Editing an antibody Fv against a 4Fe-4S ferredoxin-type domain-containing protein

Target, a 4Fe-4S ferredoxin-type domain-containing protein: MAKVVIDELRCKGCALCTAACPHGLLQLRRTISRQGFFPVELSSDKQDRCTSCALCAQMCPDLAISVFRKKKSE

Starting Fv, with heavy and light chains each numbered sequentially: VH: EVQLVQSGAEVKKPGSSVKVSCKASGGSFYNKWISWVRQAPGQGLEWMGAILPVIGYTNYAQKFQGRVTITADESTSTAYMELSSLRSEDTAVYYCARAGSKPLELLYWGQGTLVTVSS VL: NFMLTQPHSVSESPGKTVTISCTRSSGSLSYKFLQWYQQRPGSAPTTVIYEGSKRPSGVPDRFSGSIDSSSNSASLTISGLKTEDEADYYCQSADSSSIPLVFGGGTKLTVL

Folding the sequences together gives this model.
Amino acid sequence: MAKVVIDELRCKGCALCTAACPHGLLQLRRTISRQGFFPVELSSDKQDRCTSCALCAQMCPDLAISVFRKKKSE
Amino acid sequence: EVQLVQSGAEVKKPGSSVKVSCKASGGSFYNKWISWVRQAPGQGLEWMGAILPVIGYTNYAQKFQGRVTITADESTSTAYMELSSLRSEDTAVYYCARAGSKPLELLYWGQGTLVTVSS
Amino acid sequence: NFMLTQPHSVSESPGKTVTISCTRSSGSLSYKFLQWYQQRPGSAPTTVIYEGSKRPSGVPDRFSGSIDSSSNSASLTISGLKTEDEADYYCQSADSSSIPLVFGGGTKLTVL
């Protein structure tokens, strides 16, 4: 399960969240969304490097980013 | 009023490079996509790529990948397009265009820069 | 990947109405991905319609745009034609799965 989920229907590609991520994990996608923007993405291979700090979500003016914590217990 | 003013015409030899500038005024620069579009004589419009200045992020058309470099200087509100390994078929008018809210809505256009590639 | 097909030329008299078509070869047209550009001879393009039907500031309301989903075709309609409307007109769209930006081949409008 992804720690960071971007709703591409809401994301307008302002890129504010890319500066907010302390690990530099977010970038703009190279393909346009159905809404006509280049949304941000966190590729599946980078999800493990996310610390779930939610600074990206706090920065998003379009409420496009949801951040989840990985459960420690099984 | 948004204005885009481009550098002057250039004549280049095959195999060389050209760098065209596009200075923006009126409105914000840092958060608006700047696209580059070319038009060969008597032909239609062809998108080359675009940049988002605030983060320097570029998206290039596949055809130009490896030959085109688009950059921006926020301090001067100027975007640049450099095309390398020029061929005669690169003879065209090169336009910059600034987007509105969506990156591929080319709302404001520069005056164009003629680049002639001849032997 | 898709193409946008426009008629090569259209003509009409001053004061009349003209419609320029733009047909998409595959996939559906969307108002969110459709622009129209006007290019007078020797001049840079200017944007007359964005997002299928919206006009930038300064573009008169006699310019209008629409999409017909059944024919997968967009239309630029210019009413009350003026001689200054004589220009080339390009449609432009995008595709979420391929090349970001596609132009139509252009239509030369002659005002007789």

All structures and binding effects here are computed predictions, not experimental measurements.

1. The light A94S and light D95E mutant is built from the starting design, and it is predicted to be the weaker binder. In CDR-L3, light A94 rests against target I32, which light D95 only grazes. The mutant has no reliable modelled pose, so the effects of the added hydroxyl and the longer acid remain unexplained. The starting design stays the current lead.

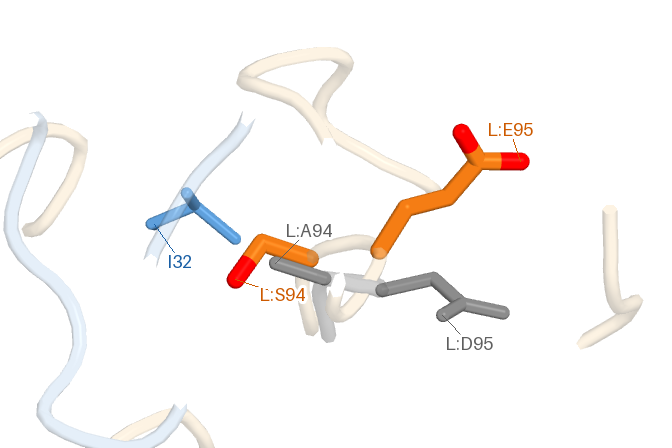
Light A94S and D95E are overlaid on the earlier pose near target I32, with old side chains gray, new ones orange and target residues blue. Each close-up shows one of several predicted models, with close polar atoms joined by dashes; some don't hold up in repeat predictions, and the text doesn't count them.

2. The model suggests that heavy K102H with light K32H leaves affinity lower than before. Heavy K102 hydrogen-bonds to the backbone of target Q35 and lies against G36 and F37, while light K32 also bonds to Q35. The mutant's placement is uncertain, but histidine, shorter and mostly uncharged, may fail to replace one or both lysines. Neither edit is kept.

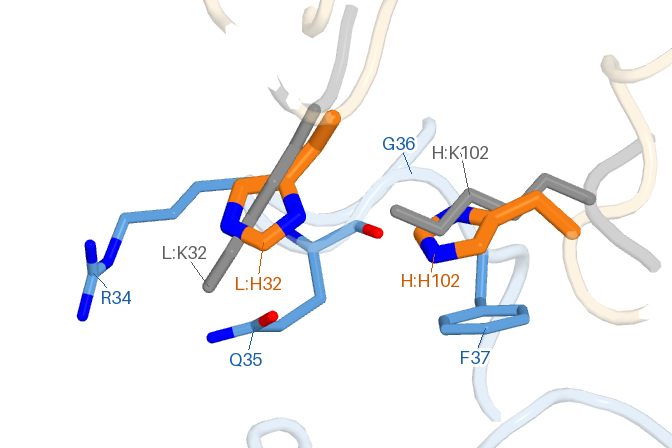
Heavy K102H and light K32H are shown with target R34, Q35, G36 and F37.

3. As far as predicted binding goes, light F33D is detrimental. This CDR-L1 ring lies across target I32, S33, R34 and G36. No dependable pose emerges for the aspartate, though placing a charge against that loop plausibly costs hydration while giving up nonpolar contact. The current lead is unchanged.

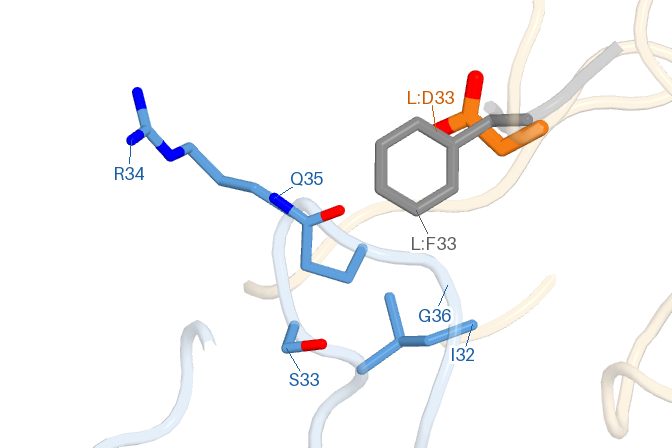
Light F33D is shown beside the target loop from I32 to G36.

4. The binder with heavy L52F is expected to bind more avidly than the current lead. The CDR-H2 leucine brushes target G13, A15 and L28; phenylalanine keeps these light touches and also reaches C14. The larger ring may fill the space beside these small residues better, although the contacts change little. The edit is carried forward.

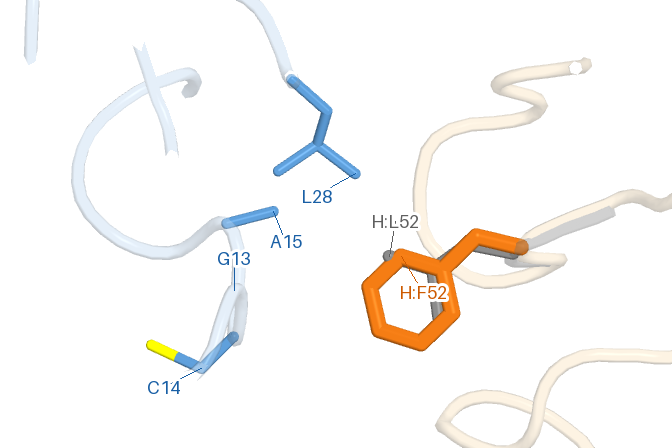
Heavy L52F is shown with target G13, C14, A15 and L28.

5. Heavy N31R with heavy S101E appears beneficial to modelled binding. In CDR-H1, heavy N31 has no lasting contact, whereas arginine hydrogen-bonds to the backbone of target C14 and leans on L16. In CDR-H3, heavy S101 only skims target F37, whereas glutamate packs against it and forms a salt bridge with K12. Both longer side chains reach new partners, so either could supply the gain. Both join the current lead.

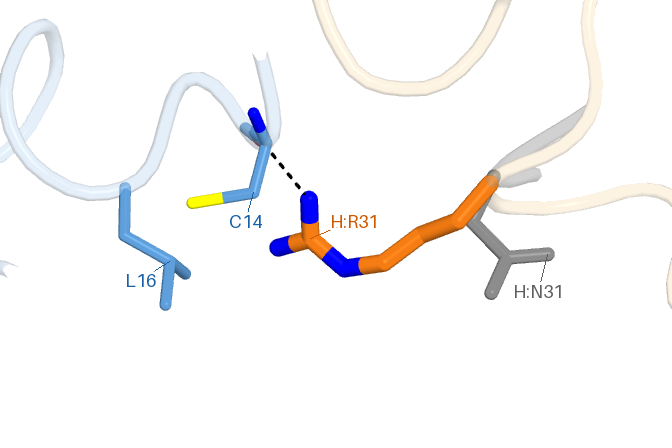
Heavy N31R is shown with target C14 and L16.

6. The heavy Y57R and light S96R mutant, built from the current lead, is predicted to bind about equally well. Heavy R57 preserves the tyrosine's bond to the target L28 backbone and its packing against L28 and R30, but brings positive charge close to R30. Light S96 grazes target T31 through R34; arginine packs against I32 and R34 and forms a salt bridge with E8, yet sits near the positive R29 and R34. Elsewhere, heavy W33 loses contact with target L28, and heavy N59 loses its bond to the target R30 backbone. Gains and costs may cancel, and neither edit is kept.

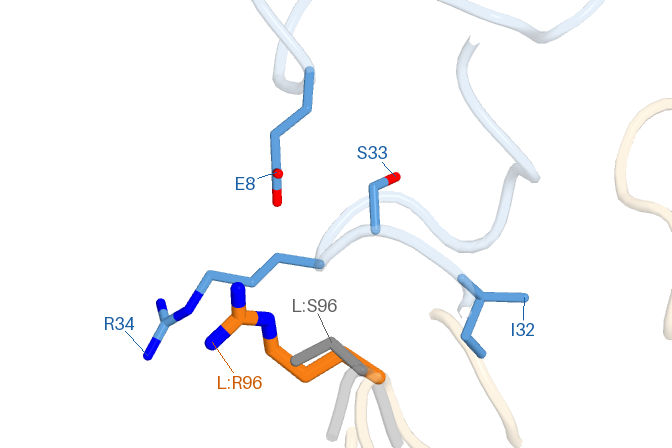
Light S96R is shown with target E8, I32, S33 and R34.

7. The model suggests that light F33I leaves affinity higher than before. Phenylalanine presses against target I32, R34 and G36, while isoleucine retains only G36. The contacts alone do not explain the gain; perhaps the smaller nonpolar side chain fits this loop more comfortably. This mutant becomes the current lead.

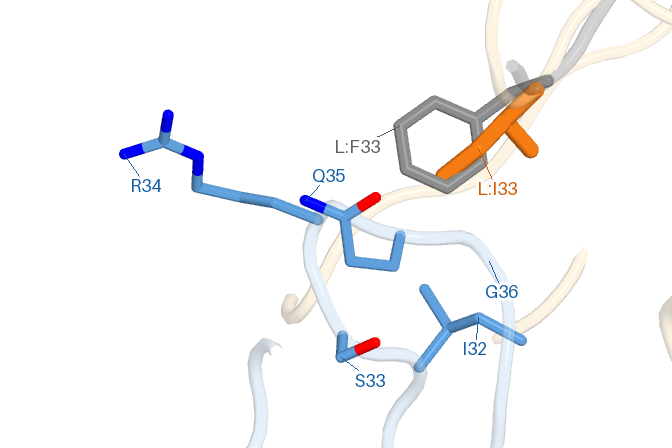
Light F33I is shown beside target I32 through G36.

8. For computed binding, light D95E is detrimental. Both acids only brush target I32, but in the mutant heavy F52 loses the packing against target C14 that it has in the current lead. Since the charge is unchanged, the extra length may disturb CDR-L3 and shift how the Fv sits. The aspartate stays.

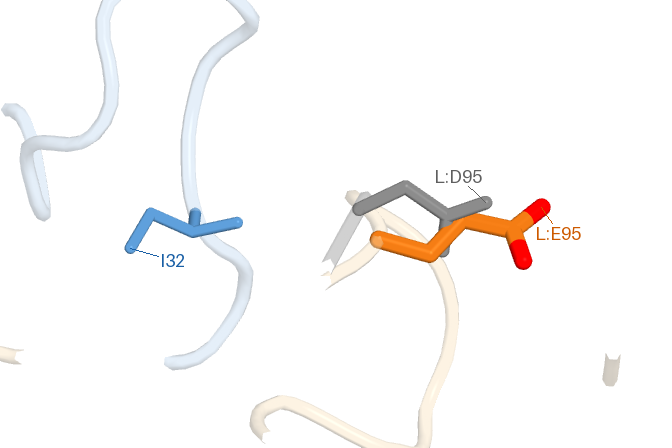
Light D95E is shown near target I32.

9. The binder with heavy F52P is expected to bind less avidly than the current lead. Phenylalanine rests on target C14, whereas proline just grazes L28, and nearby heavy I55 loses its own contact with target L28. Proline removes bulk and constrains the backbone, either of which could loosen CDR-H2 from the target. The edit is dropped.

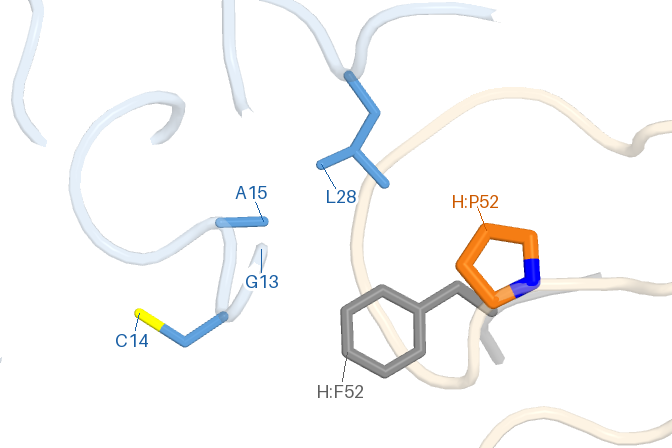
Heavy F52P is shown with target G13, C14, A15 and L28.

10. The heavy N59D and light K32Y mutant is built from the current lead, and it is predicted to be by far the weaker binder. Heavy D59 trades a hydrogen bond to the target R30 backbone for a salt bridge with that residue. Light Y32 still lies against target Q35 but lacks the lysine's hydrogen bond, and heavy Y57 loses its bond to the target L28 backbone. The new charge pair apparently cannot repay these losses, though neither edit can be blamed alone. Both are discarded.

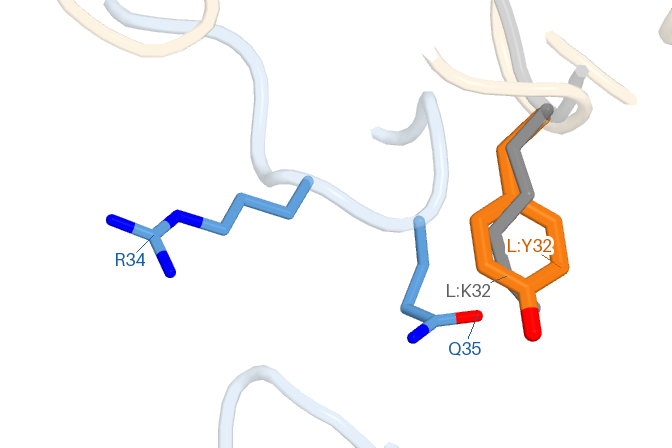
Light K32Y is shown with target R34 and Q35.

11. The model suggests that heavy R31V with heavy P103R leaves affinity far lower than before. Heavy R31 bonds to the target C14 backbone, and heavy P103 nestles against target F37 and F38. The mutant cannot be placed reliably. Valine's side chain cannot donate a hydrogen bond, and a flexible, charged arginine may suit the aromatic patch less well than compact proline, so either edit could contribute. The current lead stands.

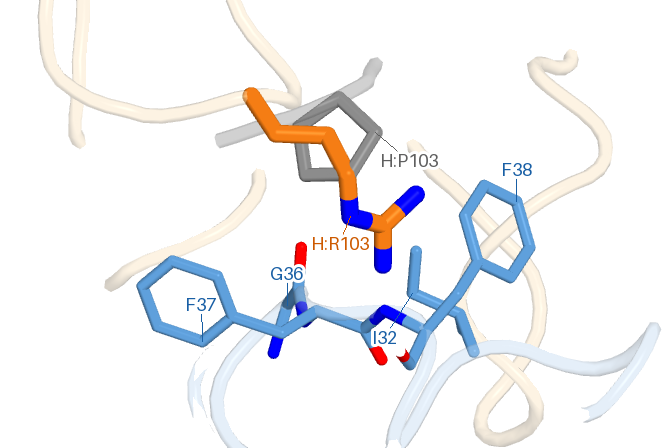
Heavy P103R is overlaid on the earlier pose with target I32, G36, F37 and F38.

12. As far as predicted binding goes, light I33D is strongly detrimental. Isoleucine sits against target G36, while aspartate finds no stable partner. Heavy F52 also loses its packing with target C14, as does heavy L104 with target I32. Aspartate has now fared worse than both phenylalanine and isoleucine, suggesting that this position favors a nonpolar side chain. The isoleucine stays.

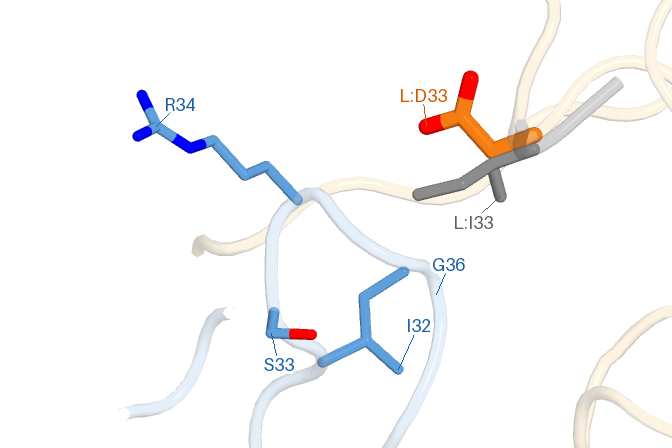
Light I33D is shown with target I32, S33, R34 and G36.

13. Heavy R31I with heavy F52W appears highly detrimental to modelled binding. Heavy I31 gives up the arginine's bond to the target C14 backbone and makes no lasting contact. Heavy W52 extends the packing from target C14 to A15 and L28. Across the interface, light I33 gains contact with target R34, but light K32 loses its hydrogen bond to target Q35. Added packing seems unable to offset the lost bonds, although each edit's share is unknown. Neither is kept.

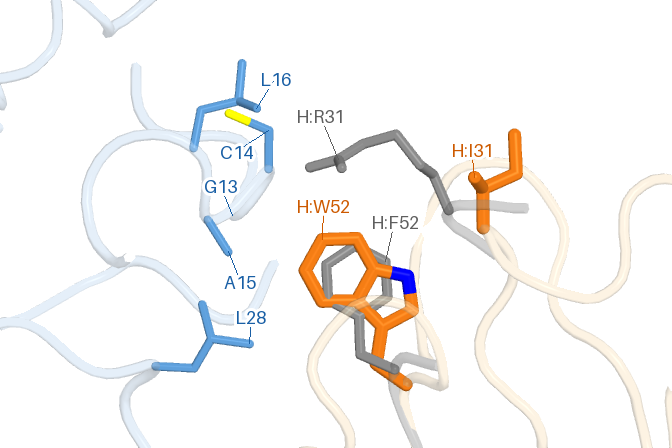
Heavy F52W and R31I are shown with target G13, C14, A15, L16 and L28.

14. The binder with light D95Y is expected to bind less avidly than the current lead. Tyrosine, like aspartate, only skims target I32, so the contacts offer no explanation. Together with the glutamate result, this hints that a short side chain suits CDR-L3 here. The edit is dropped.

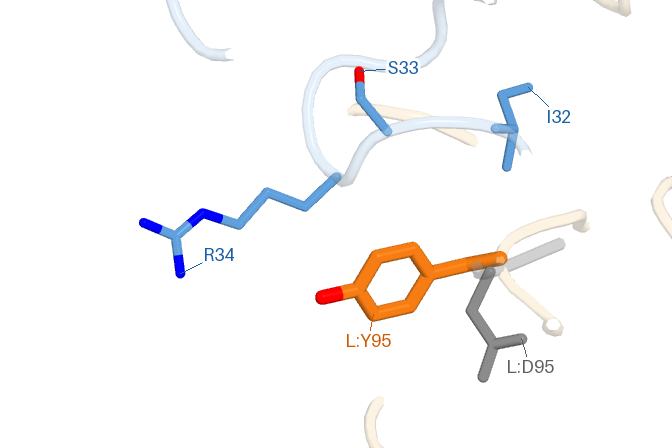
Light D95Y is shown with target I32, S33 and R34.

15. Heavy L104G appears severely detrimental to predicted binding. This CDR-H3 leucine lies against both target I32 and F38. The mutant yields no trustworthy pose, but removing the side chain probably leaves a gap at this hydrophobic patch and makes the loop more flexible. The leucine stays.

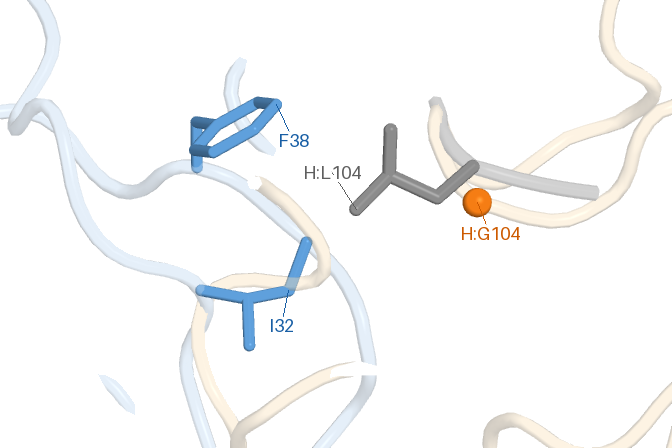
Heavy L104G is overlaid on the earlier pose with target I32 and F38.

The best design overall carries heavy N31R, L52F and S101E, plus light F33I. It is predicted to bind far better than the start, and its interface is modelled with moderate confidence.

Final sequence: VH: EVQLVQSGAEVKKPGSSVKVSCKASGGSFYRKWISWVRQAPGQGLEWMGAIFPVIGYTNYAQKFQGRVTITADESTSTAYMELSSLRSEDTAVYYCARAGEKPLELLYWGQGTLVTVSS VL: NFMLTQPHSVSESPGKTVTISCTRSSGSLSYKILQWYQQRPGSAPTTVIYEGSKRPSGVPDRFSGSIDSSSNSASLTISGLKTEDEADYYCQSADSSSIPLVFGGGTKLTVL

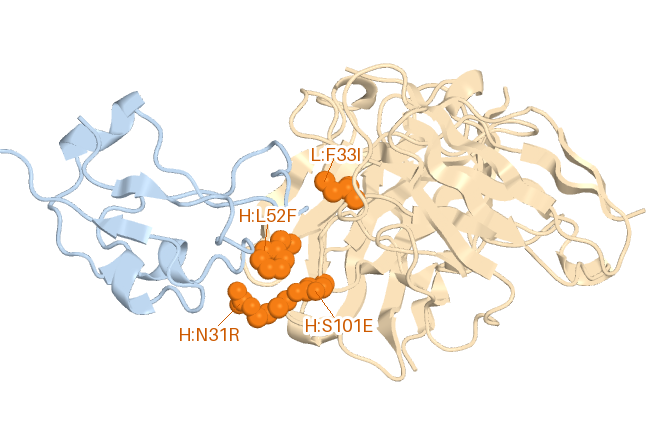
The final complex is shown with the target pale blue, the binder pale orange and the side chains that differ from the start as orange spheres.

Against this target, the predictions favor nonpolar packing supported by well-placed hydrogen bonds. Heavy P103 and L104 together cover target I32, F37 and F38, joined by light A94 and P100, while heavy W33 and I55 meet target L28. Single edits support a hydrophobic side chain at heavy 104, phenylalanine at heavy 52 beside target C14, and isoleucine at light 33 beside target G36.

The favored polar contacts largely involve the target's exposed loop backbone: heavy R31, Y57, N59 and K102 bond to it at C14, L28, R30 and Q35, respectively. Light K32 adds a bond to target Q35, and the acidic heavy E101 pairs with target K12. These positions are edited only in pairs, so their individual worth is less certain. The predictions disfavor aspartate at light 33, proline at heavy 52, glycine at heavy 104, longer side chains at light 95, and combinations that sacrifice existing hydrogen bonds for extra bulk or a new salt bridge.